Client: The target is 5-carboxymethyl-2-hydroxymuconate Delta-isomerase from Legionella: MPLIILEYSNNIYPTPDIKAFFAKIHQLLEKELPTQLSSCKSRCVVHDSFYIGDGSIKNAFTHLAIKIMPGRTVEKKQQVLKEVMDIMNEFFQRYEGSMNLQKSVELMDLDVHYLKDFKSA

My starting binder is a nanobody: QVQLVESGGGLVQAGGSLRLSCAASGSTSSIQIMGWYRQAPGKERELVAAIITEIGRTYYADSVKGRFTISRDNAKNTVYLQMNSLKPEDTAVYYCAATLFGLKDDYWGQGTQVTVSS

The predicted pose of the binder on its target:
């Protein structure tokens, strides 16, 4: 069950098309993990308070964290991570012309102490 | 293209105040950040204060915090720098700058001299 968290600094402006970004991430995960599209849940946090490197107003970040059910190989995770970064570049590269933008992606297994609501009927 | 015109510089006694203005014209809808930089003789140009125009978030160099205030008049595409409690070390040429979305190089005004006497 992919849990997807995008975080970025509020000096990234104009606002990116977050729903289009998440839609592409979900389609990628559905195809490549694979997973059910209905299992992908994304949220975004835009940070009002941040400090990056020397504190310049042009310094910005975006970070995508993806948590998935365990069991995929290292090779599969590396493949997915590369493809996710390609989507990050597609949506966030446009800000790099005027900003010192740092982009990062991490893909993690969900903790063994993970529970979702289960309905048998 | 964006053109930036500064005004308000001059000679002032230490402890005094000045207000700088920067009027932007041309293709102003793409302006992301407007700010004030200063350069004293023999020194590198340094950021003094900046504002992200659409959301109003401000930034100040440590050396001017509490003394300088940046503000913006959206209707006139004008940014102001209110400089209070001026010190001789504030003496510099002050430049207005604008960062446009997607463009690495900033647009710059011609600069206005601020001189603070003892």
């Amino acid at each position: 069950m992919p849990l997807i968290i995008l975080e970025y600094s509020n000096n990234i402006y104009p606002t990116p098309d977050i729903k289009a970004f998440f839609a592409k991430i979900h389609q990628l995960l559905e195809k490549e993990l694979p997973t059910q599209l209905s299992s992908c849940k994304s949220r975004c946090v835009v940070h009002d308070s941040f400090y990056i490197g020397d504190g310049s107003i042009k310094n910005a970040f975006t970070h995508l964290a993806i948590k998935i059910m365990p069991g995929r190989t290292v090779e599969k995770k590396q493949q997915v991570l590369k493809e996710v970064m390609d989507i990050m570049n597609e949506f966030f590269q446009r800000y790099e012309g005027s900003m010192n933008l740092q982009k990062s992606v991490e893909l993690m297994d969900l903790d063994v102490h993970y529970l979702k609501d289960f309905k048998s009927a | 293209q964006v053109q930036l015109v500064e005004s308000g510089g001059g000679l002032v006694q230490a402890g005094g105040s000045l207000r700088l203005s920067c009027a932007a014209s041309g293709s102003t809808s793409s302006i992301q950040i407007m700010g004030w930089y200063r350069q004293a003789p023999g020194k590198e140009r340094e950021l003094v204060a900046a504002i992200i125009t659409e959301i109003g978030r401000t930034y100040y160099a440590d050396s001017v915090k509490g003394r300088f205030t940046i503000s913006r008049d959206n209707a006139k595409n004008t940014v102001y720098l209110q400089m209070n409690s001026l010190k001789p070390e504030d003496t510099a040429v002050y430049y207005c700058a604008a960062t446009l979305f997607g463009l690495k190089d900033d647009y710059w005004g011609q600069g206005t001299q601020v001189t603070v006497s003892s």

How does it sit on the target?

Consultant: It has no reliable predicted placement. All structures and changes in binding here come from computer evaluation of modelled interfaces, not from measurement. Numbering is sequential along each chain, rather than by an antibody scheme.

Client: What does L100M do in the binder's CDR3?

Consultant: Leu100 has no contacts I can assign, and predicted binding is about the same. The placement stays uncertain with methionine, so the start remains our incumbent, the best design so far.

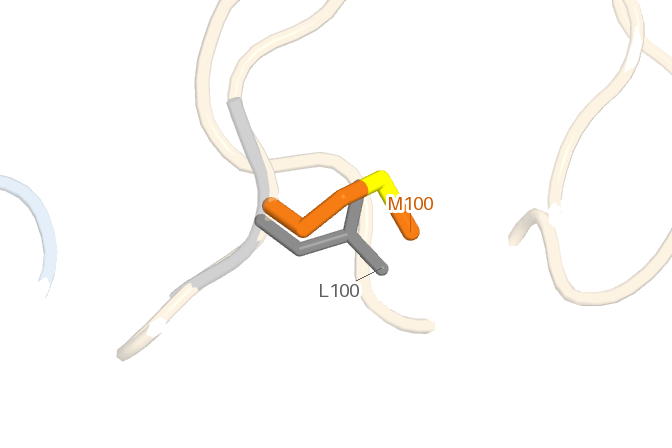
L100M, with the old side chain gray and the new one orange; target residues, otherwise blue, are too distant to appear. The close-ups each come from a single predicted structure, whose polar contacts are dashed; the discussion ignores those that don't recur across predictions.

Client: And F101W, next door?

Consultant: Phe101 likewise has no known partners. This design is predicted to bind better and becomes the incumbent. The nanobody now takes a defined position, with Trp101 against target loop residues Tyr13 and Pro14. The larger indole probably offers their rings more surface.

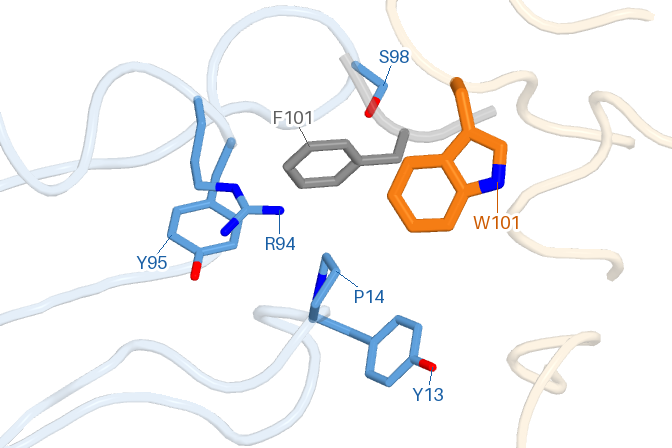
F101W with target Tyr13, Pro14, Arg94, Tyr95 and Ser98.

Client: What about G102P?

Consultant: Gly102 in CDR3 grazes target Gly97 and Ser98. Proline is expected to hurt greatly. The placement becomes uncertain, perhaps because proline restricts the backbone and removes its amide hydrogen.

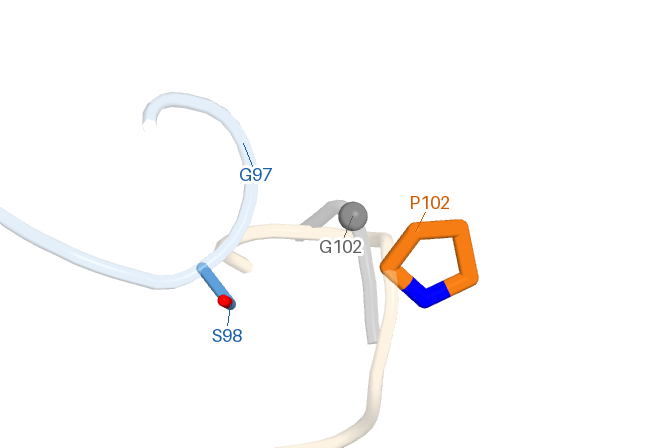
G102P with target Gly97 and Ser98.

Client: How does E54R fare in CDR2?

Consultant: Glu54 lies against target Tyr13 and hydrogen-bonds to it. The design is far inferior by the score, with no dependable pose. Arginine reverses the charge and cannot accept a hydrogen bond as glutamate can, which may undo that pairing.

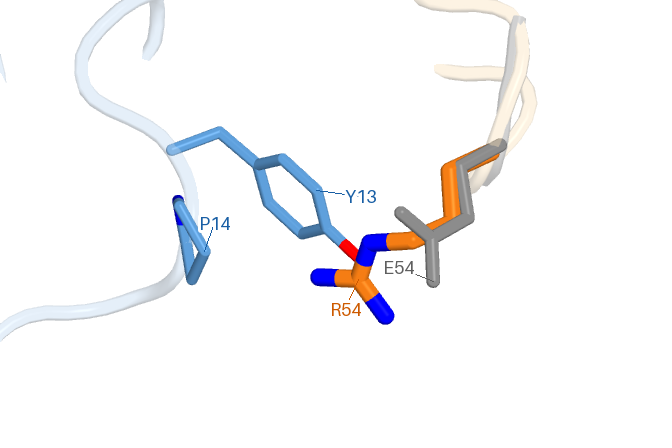
E54R laid onto the earlier design's pose, with target Tyr13 and Pro14.

Client: And Y59F, also in CDR2?

Consultant: Tyr59 contacts target Asn10, Asn11, Phe50 and Ile57, and hydrogen-bonds to the side chain and backbone of that Asn10. Phenylalanine is superior by the score and is carried forward. The ring keeps all four neighbours, while binder Arg57 gains a hydrogen bond to target Asn10. Removing the hydroxyl may free that residue for a better partner.

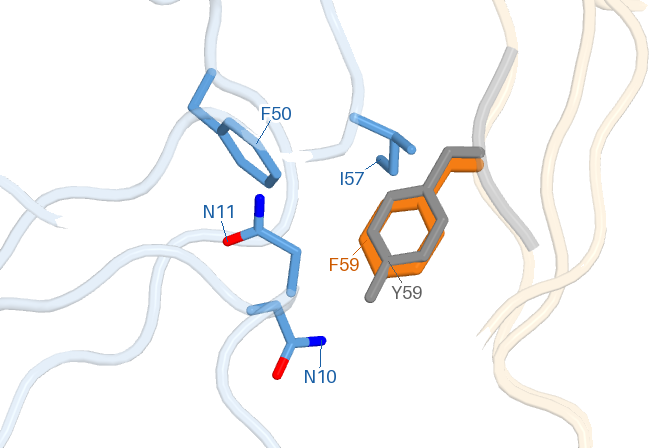
Y59F with target Asn10, Asn11, Phe50 and Ile57.

Client: What happens with G102N?

Consultant: The glycine only skims target Gly97 and Ser98. Asparagine is expected to help, and joins the incumbent. It brushes the same pair plus target Arg94, too lightly to explain the gain. It may favor a useful loop shape that proline cannot adopt.

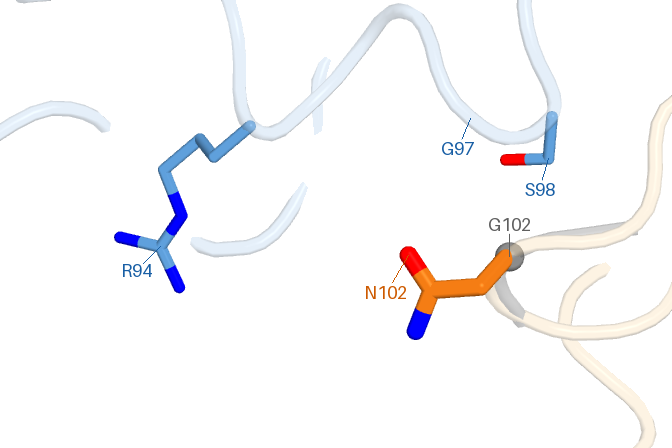
G102N with target Arg94, Gly97 and Ser98.

Client: What about Q32F in CDR1?

Consultant: Gln32 hydrogen-bonds to target Ser98. The design is predicted to bind far worse. Phe32 rests on target Met99, and binder Thr99 meets target Lys58, but the added packing apparently cannot replace the hydrogen bond.

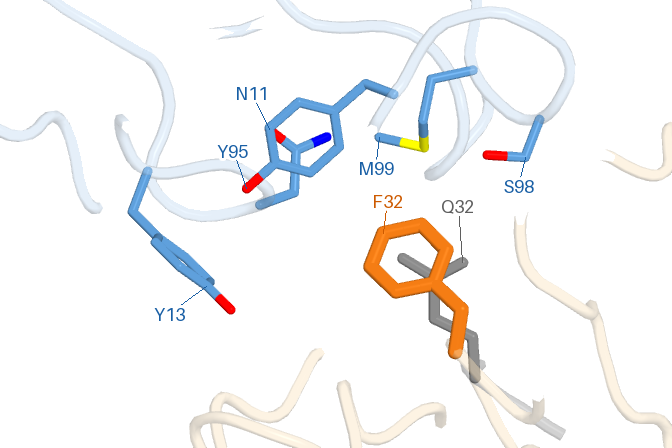
Q32F with target Asn11, Tyr13, Tyr95, Ser98 and Met99.

Client: And W101R?

Consultant: Trp101 lies against target Tyr13 and Pro14. Arginine is inferior by the score. It leaves both and merely grazes target Ser98. Binder Ile52 and Lys104 gain contact with target Asn11 and Gly97 respectively, but Lys104 loses its hydrogen bonds to the backbone of target Glu96 and Met99. The indole probably helps position the rest of CDR3.

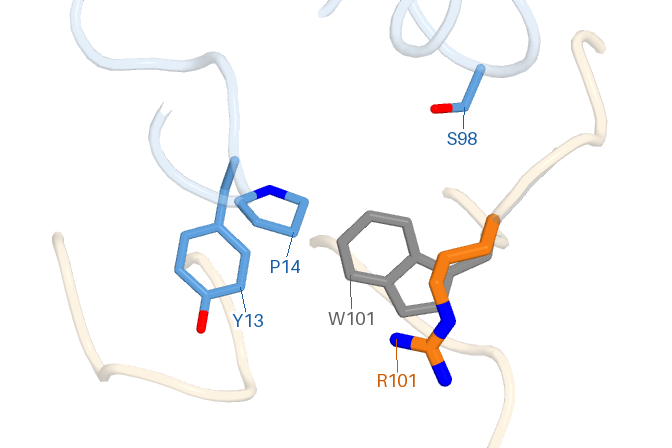
W101R with target Tyr13, Pro14 and Ser98.

Client: How does L100M do on the current incumbent?

Consultant: Here Leu100 just reaches target Ser98. The design is roughly level by the score and is not kept. Methionine makes the same faint contact, suggesting that neither side chain contributes much.

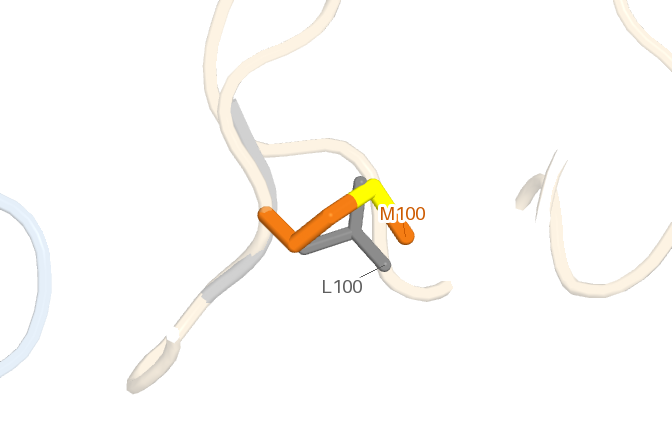
L100M, with no target residue near enough to be drawn.

Client: What about L103D in CDR3?

Consultant: Leu103 forms a backbone-to-backbone hydrogen bond with target Gly97. Predicted binding hardly changes, so leucine stays. Aspartate keeps that bond, which may explain the tolerance. Nearby contacts shuffle: binder Thr99 replaces Asp106 in packing against target Lys58, and binder Lys104 gains contact with target Gly97 but loses its hydrogen bond to the backbone of target Met99.

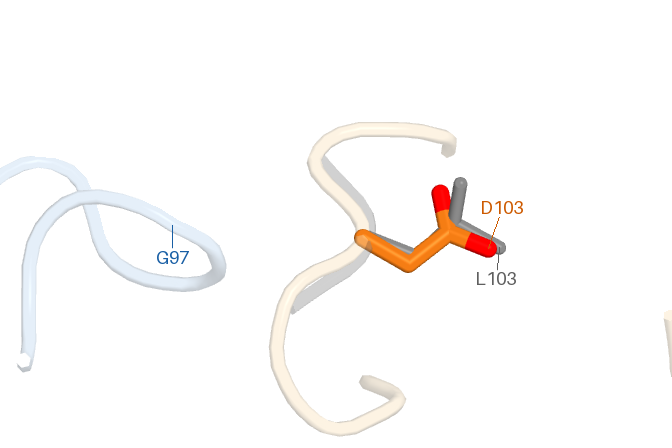
L103D with target Gly97.

Client: And the reversion F59Y?

Consultant: Phe59 sits among target Asn10, Asn11, Phe50 and Ile57. Restoring tyrosine is expected to hurt. The packing persists and its hydrogen bonds to target Asn10 return, but binder Arg57 loses one to that residue. This supports the idea that the two compete, so a new hydrogen bond must be weighed against what it displaces.

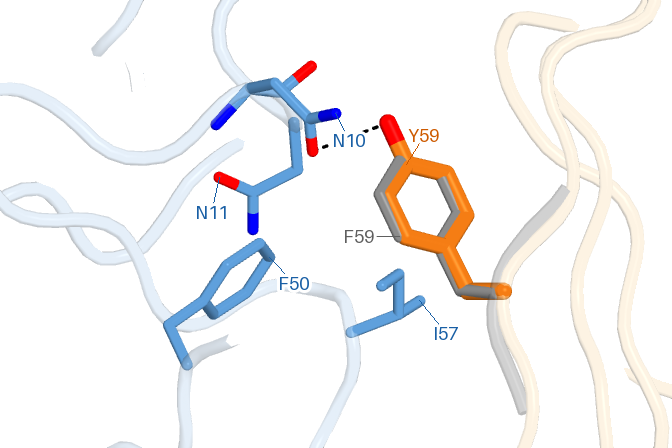
F59Y with target Asn10, Asn11, Phe50 and Ile57.

Client: What does I55N do in CDR2?

Consultant: Ile55 leans on target Tyr13. The design is far inferior by the score. Asparagine still touches that tyrosine, but a polar amide is costly to remove from water and probably suits the ring less than a hydrocarbon does.

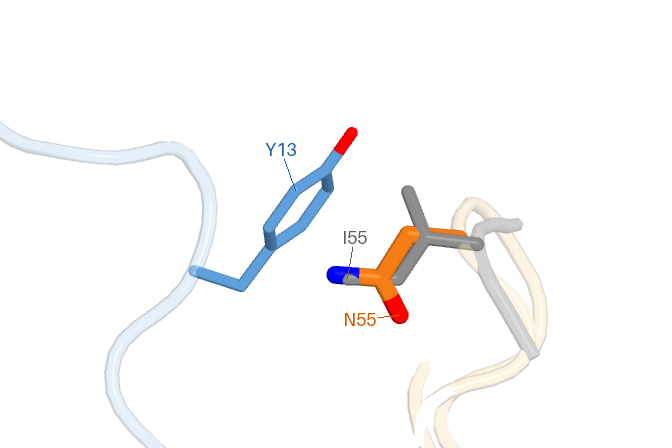
I55N with target Tyr13.

Client: And A50G?

Consultant: Ala50 in CDR2 touches target Ile57. With glycine, the nanobody is predicted to bind much worse and cannot be placed reliably. Losing the methyl group may leave a gap, loosen the backbone, or both.

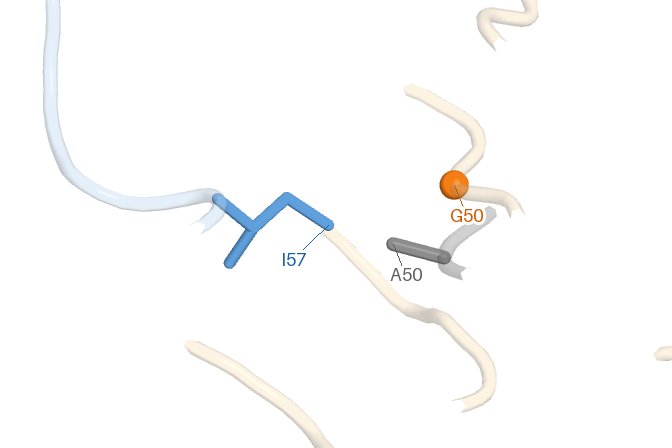
A50G with target Ile57.

Client: How about D106L in CDR3?

Consultant: Asp106 lies against target Lys58 and forms a salt bridge with it. Leucine is expected to hurt badly. No trustworthy pose remains, plausibly because a hydrocarbon cannot balance the lysine's charge.

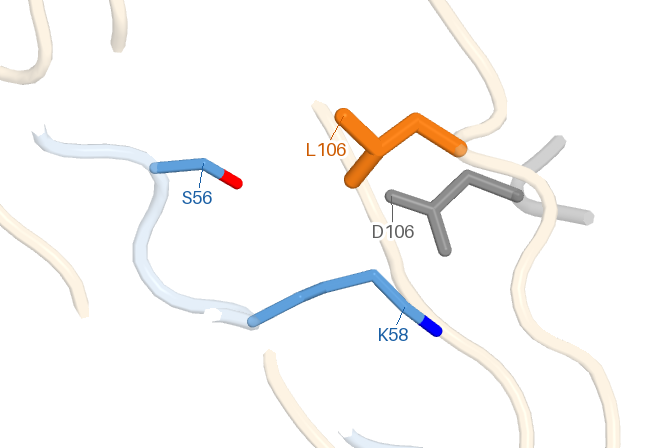
D106L with target Ser56 and Lys58.

Client: What about a polar residue there, D106T?

Consultant: It replaces the same salt-bridge partner of target Lys58. This design is far inferior by the score, and its placement is unresolved. A neutral hydroxyl seems a poor substitute for a carboxylate.

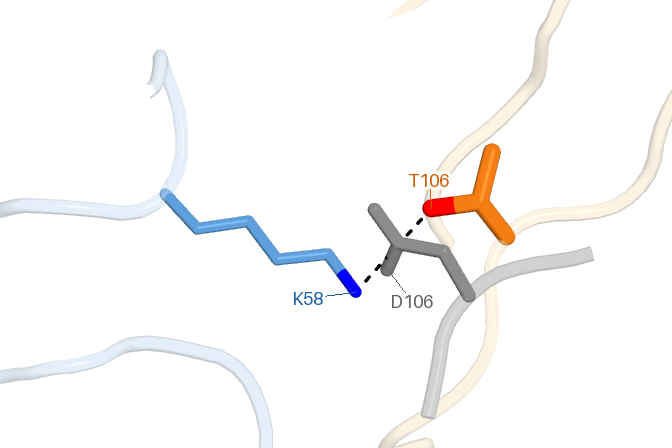
D106T with target Lys58.

Client: And T99H?

Consultant: Thr99 in CDR3 lightly brushes target Lys58 and Ser98. The histidine design is predicted to bind far worse. Its ring presses on target Ile57 and Lys58, while binder Ile33 loses contact with target Met99. The added bulk may disturb the neighbouring fit.

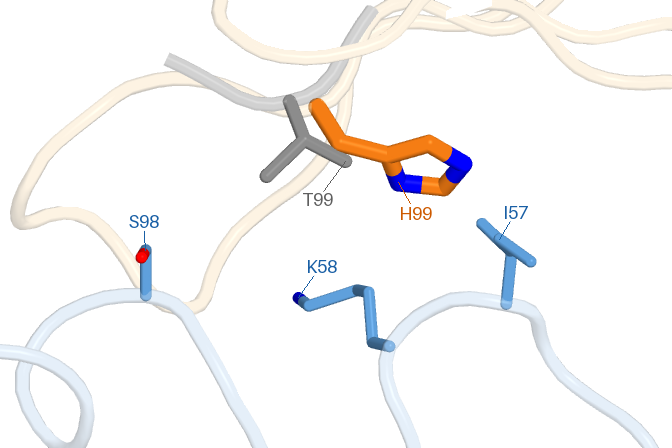
T99H with target Ile57, Lys58 and Ser98.

Client: What happens with D106S?

Consultant: The incumbent's Asp106 pairs with the charge of target Lys58. Serine is expected to hurt greatly, and leaves no reliable pose. Since leucine, threonine and serine differ in size and polarity, the missing negative charge is the likely common cause.

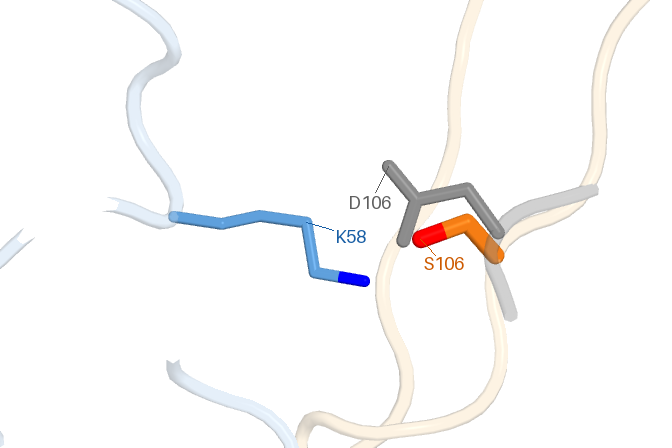
D106S laid onto the earlier design's pose, with target Lys58.

Client: And T99S?

Consultant: Thr99 has only glancing contact with target Lys58 and Ser98. Serine is inferior by the score, though less severely than histidine. It settles against target Lys58, and binder Ile33 again parts from target Met99. With larger and smaller replacements both losing that contact, threonine's branched shape may support the neighbouring CDR1.

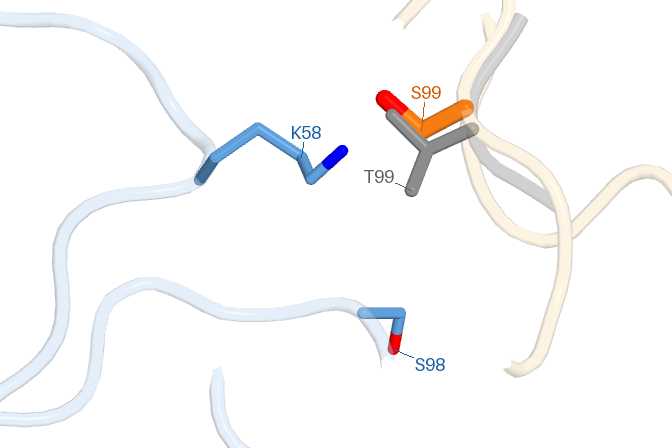
T99S with target Lys58 and Ser98.

Client: Which design is best overall?

Consultant: Y59F+F101W+G102N, which is predicted to bind far better than the start and has a confidently modelled interface. Its sequence is: QVQLVESGGGLVQAGGSLRLSCAASGSTSSIQIMGWYRQAPGKERELVAAIITEIGRTFYADSVKGRFTISRDNAKNTVYLQMNSLKPEDTAVYYCAATLWNLKDDYWGQGTQVTVSS

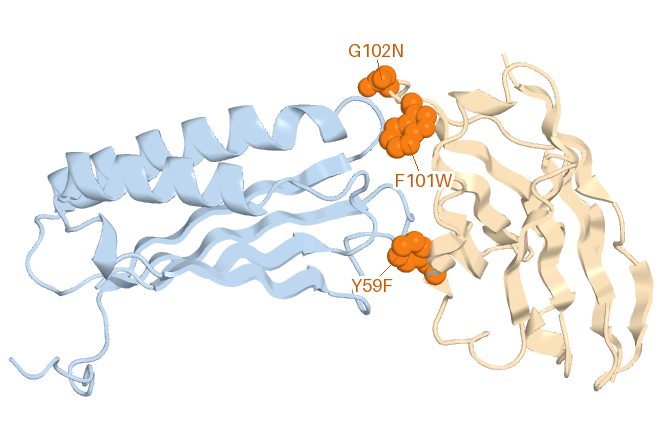
The whole final complex, with the target pale blue, the binder pale orange and the side chains of Y59F+F101W+G102N as orange spheres.

Client: So what does this target want from a binder?

Consultant: The predictions favor nonpolar packing at two spots on a site made mostly of loops. Target Tyr13 is surrounded by binder Ile52, Ile55 and Trp101, with a hydrogen bond from Glu54. That spot favors a large aromatic at 101 and a hydrophobic side chain at 55. Target Ile57 meets binder Ile33, Leu47, Ala50 and Phe59, while binder Tyr37 hydrogen-bonds to its backbone. At 59, a ring without a hydroxyl is preferred, apparently leaving target Asn10 to binder Arg57.

Around these spots, the predictions favor specific polar partners: binder Gln32 for target Ser98, and the acidic binder Asp106 for target Lys58. Binder Leu103 and Lys104 add hydrogen bonds to the target backbone around Gly97. Binder positions 33, 37, 47, 52, 57 and 104 are never varied, so their roles rest on modelled contacts alone.

Elsewhere in the binder, the predictions favor keeping Thr99 and Asn102, and tolerate methionine at 100 and aspartate at 103. They argue against proline at 102, glycine at 50, arginine at 54 or 101, asparagine at 55, phenylalanine at 32, and a neutral residue at 106.